A protein surface that mixes greasy side chains with charges and hydrogen-bonding groups poses a double problem: a binder has to cover the nonpolar parts without leaving the polar ones short of partners. The target here, an EVE domain-containing protein from Bacteroidota, presented such a surface to an 80-residue minibinder. All structures and binding outcomes were computed, and none was measured.

Target sequence: MQYWLIKSDPETYGWKEMVRDGKTSWDGIRNYAARLHLRSMKKGDRCLFYQSVKQPEVVGVVEVVKTAYPDPTAKDGDWSAVDVKVVAALPRPVTLADIKAENSLKDMVLVNNTRLSTQPVTEFQFNYILDMSRR

Starting binder: NYKDLSELSEKEQTRLFQKQAKAAELIQEYDELKKKGTDPERREEIKEKLRGLYRYLRNRTNAKIFQEAYAMMEKVFNDQ

The predicted pose of the binder on its target:
Amino acid sequence: MQYWLIKSDPETYGWKEMVRDGKTSWDGIRNYAARLHLRSMKKGDRCLFYQSVKQPEVVGVVEVVKTAYPDPTAKDGDWSAVDVKVVAALPRPVTLADIKAENSLKDMVLVNNTRLSTQPVTEFQFNYILDMSRR
Amino acid sequence: NYKDLSELSEKEQTRLFQKQAKAAELIQEYDELKKKGTDPERREEIKEKLRGLYRYLRNRTNAKIFQEAYAMMEKVFNDQ
């Protein structure tokens, strides 16, 4: 099982919409780095759901249920989407500031590449963030 | 002497993920410059940087999570 972090803009599609829908096409990705990571996902992989709000934060977990396919929202270019389903809300949000304050998480791609909207995390990093959400 | 992702330590996995993210940024810059037809010196510099990242990653792992990155880097190296 592989672990990821995906970023949403809640003005477009946030955690409340994700929960409302239960399952969605994760489409509209137009960055080669994000596309590379989407294409590496496997069915059953787990993703931290991160919202790009004024205080950015991880709010939930989703699971990949369909691997990369041609993005139906793309009129031009070779773009990909995956399908994800809700697994759980975090008991409490874990902010980017919280993550940056943790010495064990300071080397995450999230901390070192703030614009990358789809990225891998290690199993340790994934579980560490879940544990933080339970404090 | 290749390792799967699960055989790599936490620090190794994190470093390889950072290298992959850097490679992806360079590939995107290359594609943007090529579409504009600009800055051939920077495009060649990107190829050289990607060769270094490719060797670094390839010498340490053949894990499936990196295979898309390898293919994309190879495409850039071989671009005219």

The binder's first helix ran from Glu10, beside target Thr122 and Phe124, past target Val109 to binder Gln28 and Asp31, beside target Tyr32. Its third helix set Ile65 against target Trp4 and gathered Glu68, Ala69 and Met72 around target Leu36. Each candidate was made from the baseline, the best design so far, and compared with it.

Glu10Ser, applied to the starting binder, yielded about the same predicted binding. Glutamate had hydrogen-bonded to target Thr122 and Gln125. Serine lost the Gln125 bond but kept the other and still rested against target Thr122 and Phe124, suggesting that neither length nor charge was essential here. The baseline stayed.

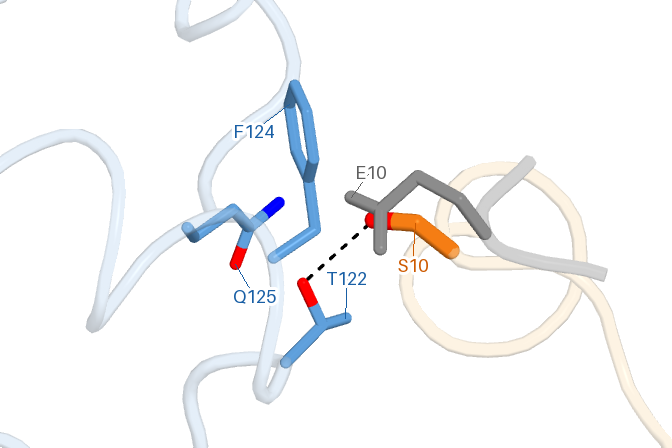
Glu10Ser near target Thr122, Phe124 and Gln125, with the old side chain gray, the new one orange and target residues blue. Only one of the repeated predictions is pictured each time, with dashes for its possible hydrogen bonds; the description keeps to bonds found in a majority of the models.

Thr14Arg/Phe17Leu/Ala21Ile/Ala69Trp was predicted to render the binder far less potent and was discarded. The original residues had touched target Asp107, Pro120, Val109 and Leu36, respectively. The candidate could not be placed reliably on the target. Enlarging three side chains while removing an aromatic ring may have spoiled the fit, but no single mutation could be blamed.

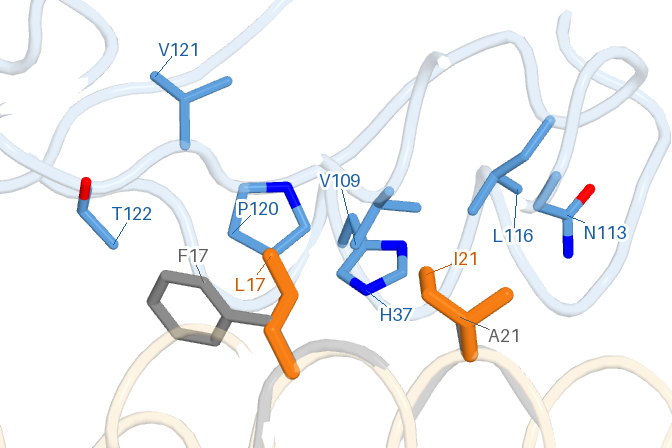
Phe17Leu and Ala21Ile, overlaid on the earlier pose, near target His37, Val109, Leu116 and Pro120.

With Phe17Ser/Gln18Asn/Gln28Asn/Ala69Leu, the binder was expected to bind far less readily, so the baseline stood. Binder Phe17 had covered target Pro120 through Thr122, Gln18 and Gln28 had reached the backbone of target Asp107 and Tyr32, and binder Ala69 had met target Leu36. No dependable arrangement emerged afterward. Losing the ring and shortening both amides plausibly weakened several attachments at once.

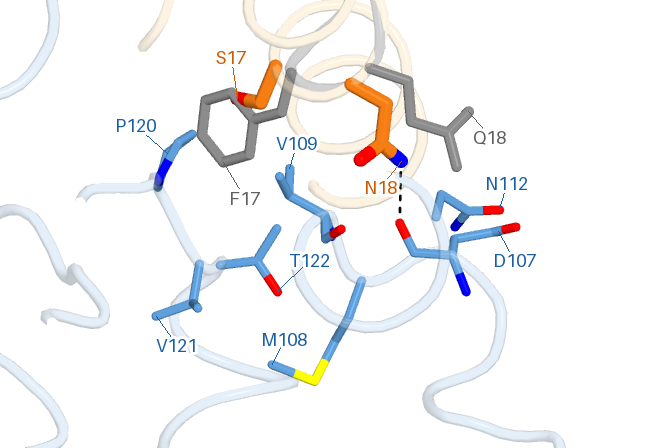
Gln18Asn and Phe17Ser beside target Asp107, Val109, Pro120 and Thr122.

Glu10Ile/Thr14Glu was flagged for a predicted affinity loss and set aside. Isoleucine kept contact with target Phe124 but could not hydrogen-bond to Thr122 or Gln125. Binder Glu14 preserved threonine's bond to target Gln125 while bringing a negative charge close to target Asp107. Repulsion between the carboxylates, the missing bonds, or both could explain the result.

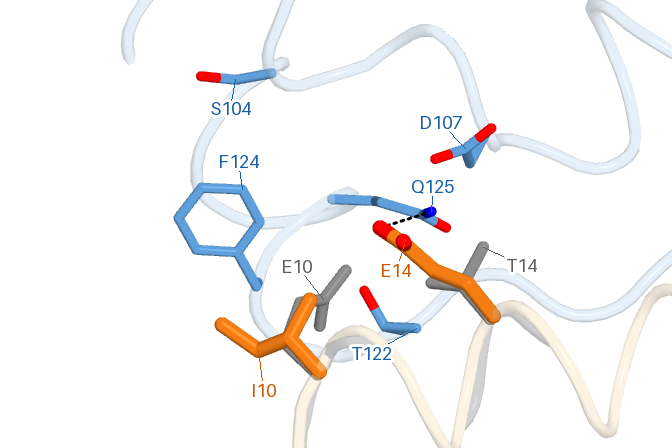
Thr14Glu and Glu10Ile with target Asp107, Thr122, Phe124 and Gln125.

According to the model, Thr14Ser likely had little effect on binding. Like threonine, serine lay against target Asp107 and hydrogen-bonded to target Gln125, so threonine's extra methyl group appeared dispensable. The starting design remained the baseline.

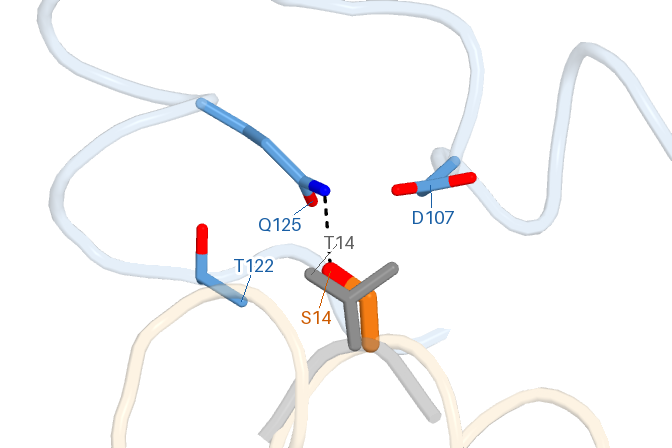
Thr14Ser beside target Asp107, Thr122 and Gln125.

Glu68Arg yielded a looser binder in the prediction and was not kept. On the third helix, glutamate had touched target Leu36 and formed a salt bridge with target Arg39. Arginine still lay against Arg39 and bonded to its backbone, but the salt bridge and Leu36 contact disappeared, as did the backbone bond from binder Ile65 to target Ser40. The likely lesson was that this position benefited from a charge opposite to its neighbor's.

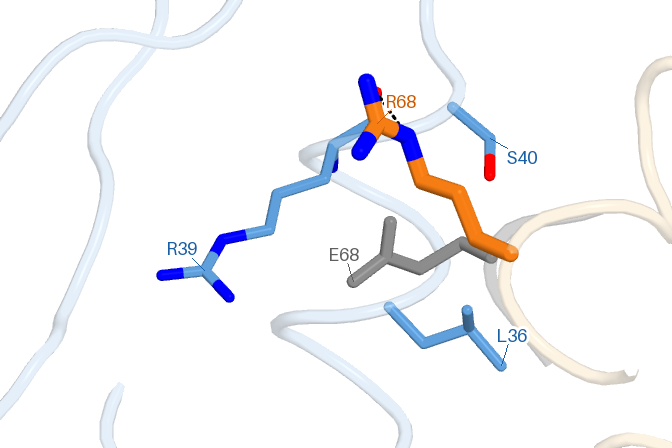
Glu68Arg with target Leu36, Arg39 and Ser40.

Ile65Val appeared, in the model, to make the binder less potent, and it too was dropped. Valine retained isoleucine's contacts with target Gln2 and Trp4 and the backbone bond to target Ser40, so the contacts did not explain the loss. Being one carbon smaller, it may have filled the space less well.

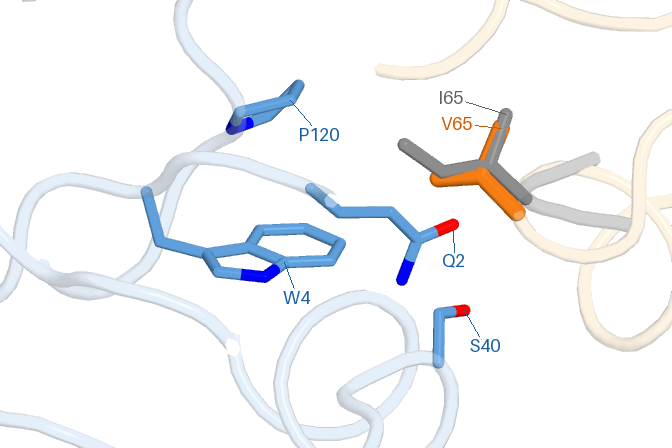
Ile65Val among target Gln2, Trp4, Ser40 and Pro120.

Carrying Ala24Arg/Lys35Leu/Ile65Leu/Glu68Lys, the binder was predicted to bind less readily, leaving the baseline unchanged. It adopted a different pose, in which none of the new residues held a consistent contact. Previously, binder Ala24 had sat against target Ala33, and binder Lys35 had grazed target Tyr32. Also gone were the packing of position 65 against target Trp4 and the salt bridge to target Arg39. Crowding at 24 and charge reversal at 68 were plausible contributors.

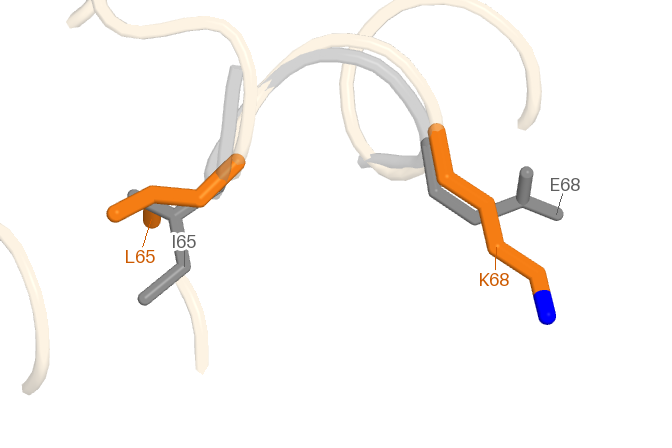
Ile65Leu and Glu68Lys, with the old binder overlaid on the new pose and no target residue near enough to draw.

Glu10Arg/Ile65Leu drew a flag for a large predicted affinity loss and was rejected. The mutations altered separate attachments, at target Thr122 and target Trp4, and the model found no convincing placement. Arginine reversed a charge and leucine moved a side-chain branch, but their effects could not be separated.

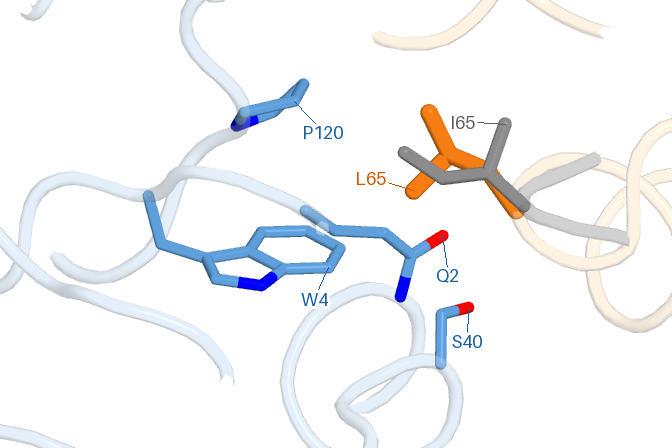
Ile65Leu near target Gln2, Trp4, Ser40 and Pro120.

By the model's account, Glu10Ser/Thr14Ser/Arg15Glu/Ile27Leu likely enhanced binding, and it became the baseline. Binder Ser10 again kept the bond to target Thr122, while binder Ser14 held target Gln125 and added a bond to the backbone of target Asp107. Before and after, position 15 made no lasting contact and position 27 only brushed target Tyr32. Neither serine had helped alone, so the gain could have come from their combination or from indirect effects of the other mutations.

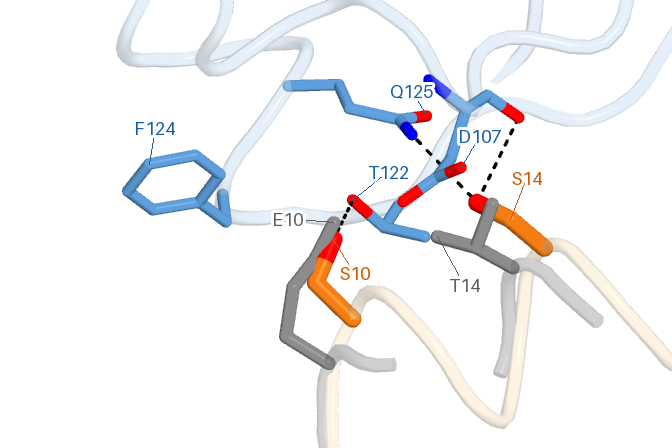
Glu10Ser and Thr14Ser beside target Asp107, Thr122, Phe124 and Gln125.

Ala21Ile, applied to this new baseline, yielded a tighter predicted binder and was carried forward. Alanine, partway along the first helix, had only skimmed target Leu116. Isoleucine reached target His37, Val109 and Leu116, apparently filling a largely nonpolar hollow. Nearby, binder Phe17 exchanged target Val121 for Val109, and binder Gln18 moved its hydrogen bond from target Asp107 to Asn113. The same mutation had belonged to a much poorer candidate earlier, which showed how a group can conceal a useful change.

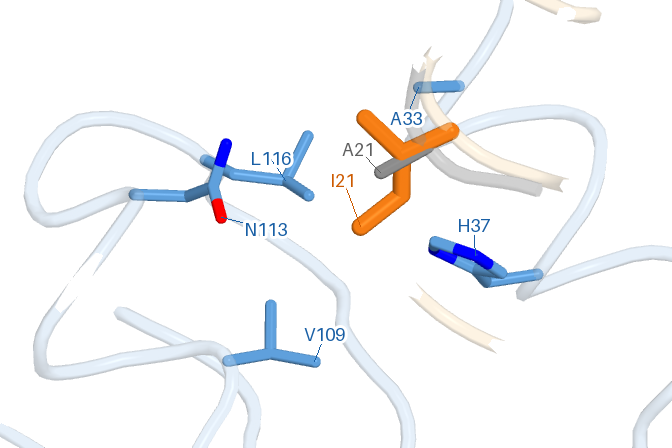
Ala21Ile among target Ala33, His37, Val109, Asn113 and Leu116.

Ile65Met/Ala69Leu was predicted to render the binder more potent, and both mutations joined the baseline. Methionine gave up isoleucine's backbone bonds to target Gln2 and Ser40, but its longer, flexible side chain lay against target Trp4, Ser40 and Pro120. Leucine offered target Leu36 more nonpolar surface than alanine had. Binder Gln20 also gained a hydrogen bond to target His37, and binder Gln28 one to the backbone of target Arg30. Better packing was a reasonable explanation, though the credit belonged to the pair.

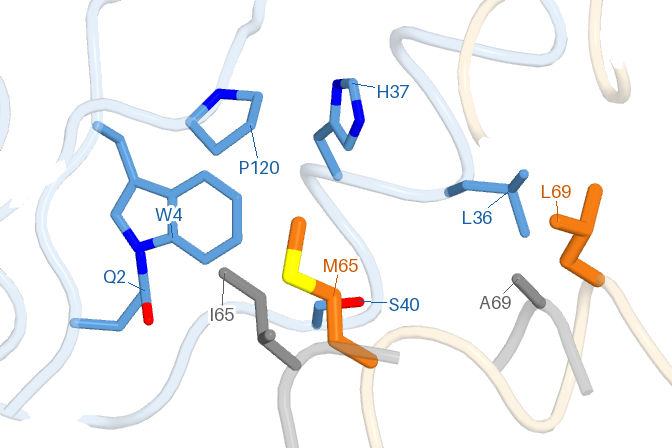
Ile65Met and Ala69Leu with target Trp4, Leu36, Ser40 and Pro120.

With Gln18Gly/Leu27Val/Gln28Val/Met65Arg, the binder was expected to bind far less readily, and the baseline held. Glycine erased the light contacts of position 18, and binder Val27 lost leucine's contact with target Tyr32. Binder Val28 still touched that ring but could not replace glutamine's bonds to the target backbone. Binder Arg65 kept target Trp4 and bonded to Gln2, while losing target Ser40 and Pro120. Glycine and valine are also relatively poor helix formers, which may have added to the cost.

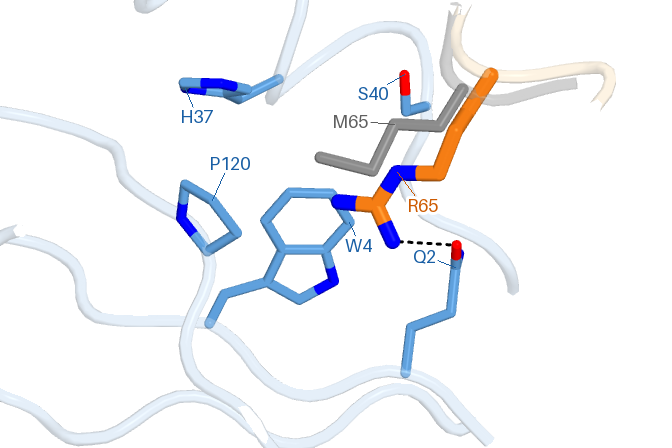
Met65Arg near target Gln2, Trp4, Ser40 and Pro120.

Ser14Tyr/Phe17Val/Gln18Ser/Met65Asn was flagged for a computed drop in affinity and was not adopted. Tyrosine traded serine's hydrogen bonds for one to target Asn112 and a contact with target Val109, while binder Ser10 came away from target Thr122 and Phe124. Binder Val17 kept phenylalanine's partners, and binder Ser18 had none. Asparagine scarcely reached target Ser40, abandoning methionine's packing. Losses on both helices probably outweighed the new contacts.

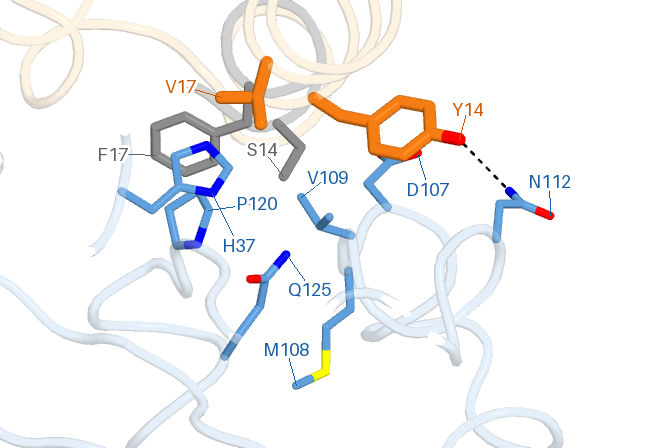
Ser14Tyr and Phe17Val beside target Asp107, Val109, Asn112, Pro120 and Gln125.

The model indicated that Ile21Ala likely diminished binding, so isoleucine stayed. It had nestled among target Ala33, His37, Val109 and Leu116, whereas alanine made only glancing contacts. Binder Phe17 also lost target Val109, and binder Gln20 lost its bond to target His37. This reversal supported the inference that bulk at 21 both filled the hollow and helped seat its neighbors.

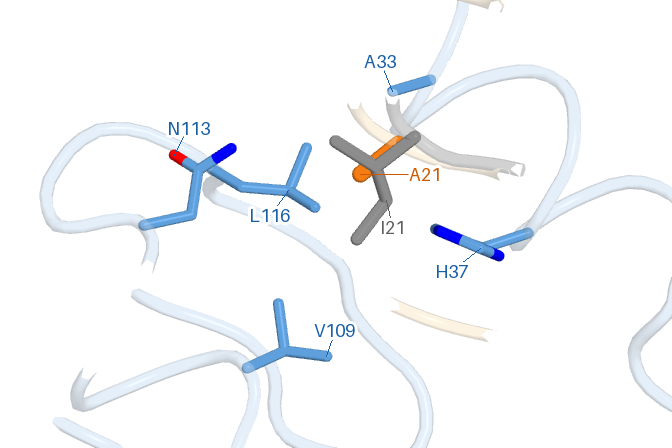
Ile21Ala among target Ala33, His37, Val109, Asn113 and Leu116.

Ala24Ile/Glu68Lys yielded a far looser predicted binder and was discarded. Isoleucine added target Leu36 to alanine's partners, Tyr32 and Ala33, yet binder Ile21, Leu27 and Gln28 all lost contacts, as though the bulk had nudged the helix aside. Lysine hardly met target Arg39, and the salt bridge vanished. That loss echoed Glu68Arg, although the share due to each mutation remained unknown.

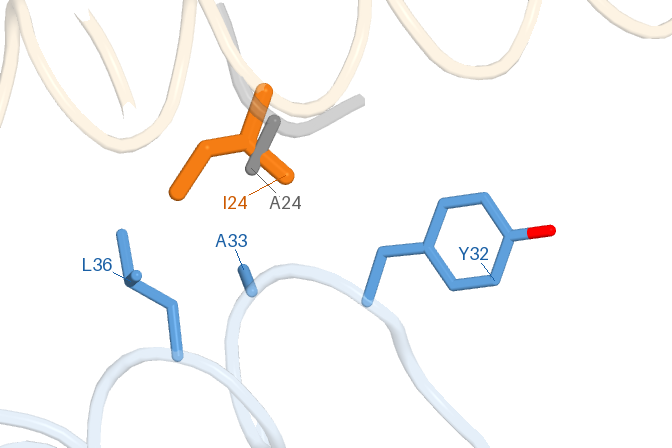
Ala24Ile beside target Tyr32, Ala33 and Leu36.

The best design overall carried Glu10Ser/Thr14Ser/Arg15Glu/Ala21Ile/Ile27Leu/Ile65Met/Ala69Leu. It was predicted to bind far better than the starting design, with a confidently modelled interface.

Final binder: NYKDLSELSSKEQSELFQKQIKAAELLQEYDELKKKGTDPERREEIKEKLRGLYRYLRNRTNAKMFQELYAMMEKVFNDQ

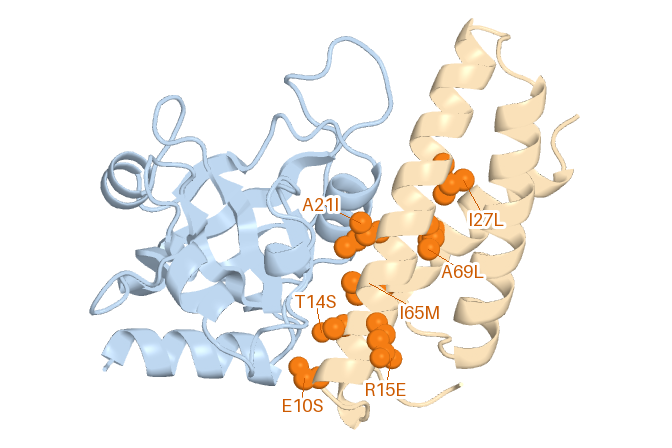
The whole final complex, with the target pale blue, the binder pale orange and side chains that differ from the start as orange spheres.

The predictions favored a well-filled nonpolar center with polar contacts around it. The clearest evidence was for isoleucine at binder position 21, against target His37, Val109 and Leu116. Alongside it, binder Phe17 covered target Val109 and Pro120, while binder Met65 and Leu69, favored as a pair, covered target Trp4 and Leu36. Position 68 did better with glutamate facing target Arg39. Small hydroxyl side chains sufficed at 10 and 14, near target Thr122 and Asp107, and the best design retained binder Gln20, Gln28 and Asp31 for hydrogen bonds around target His37 and Tyr32.

The predictions disfavored shrinking binder positions 21 or 65 and placing a positive charge at 68. More tentatively, because these changes came only in groups, they argued against bulk at 24, an acid or large residue at 14, leucine or polar residues at 65, and shorter side chains at 17, 18 and 28.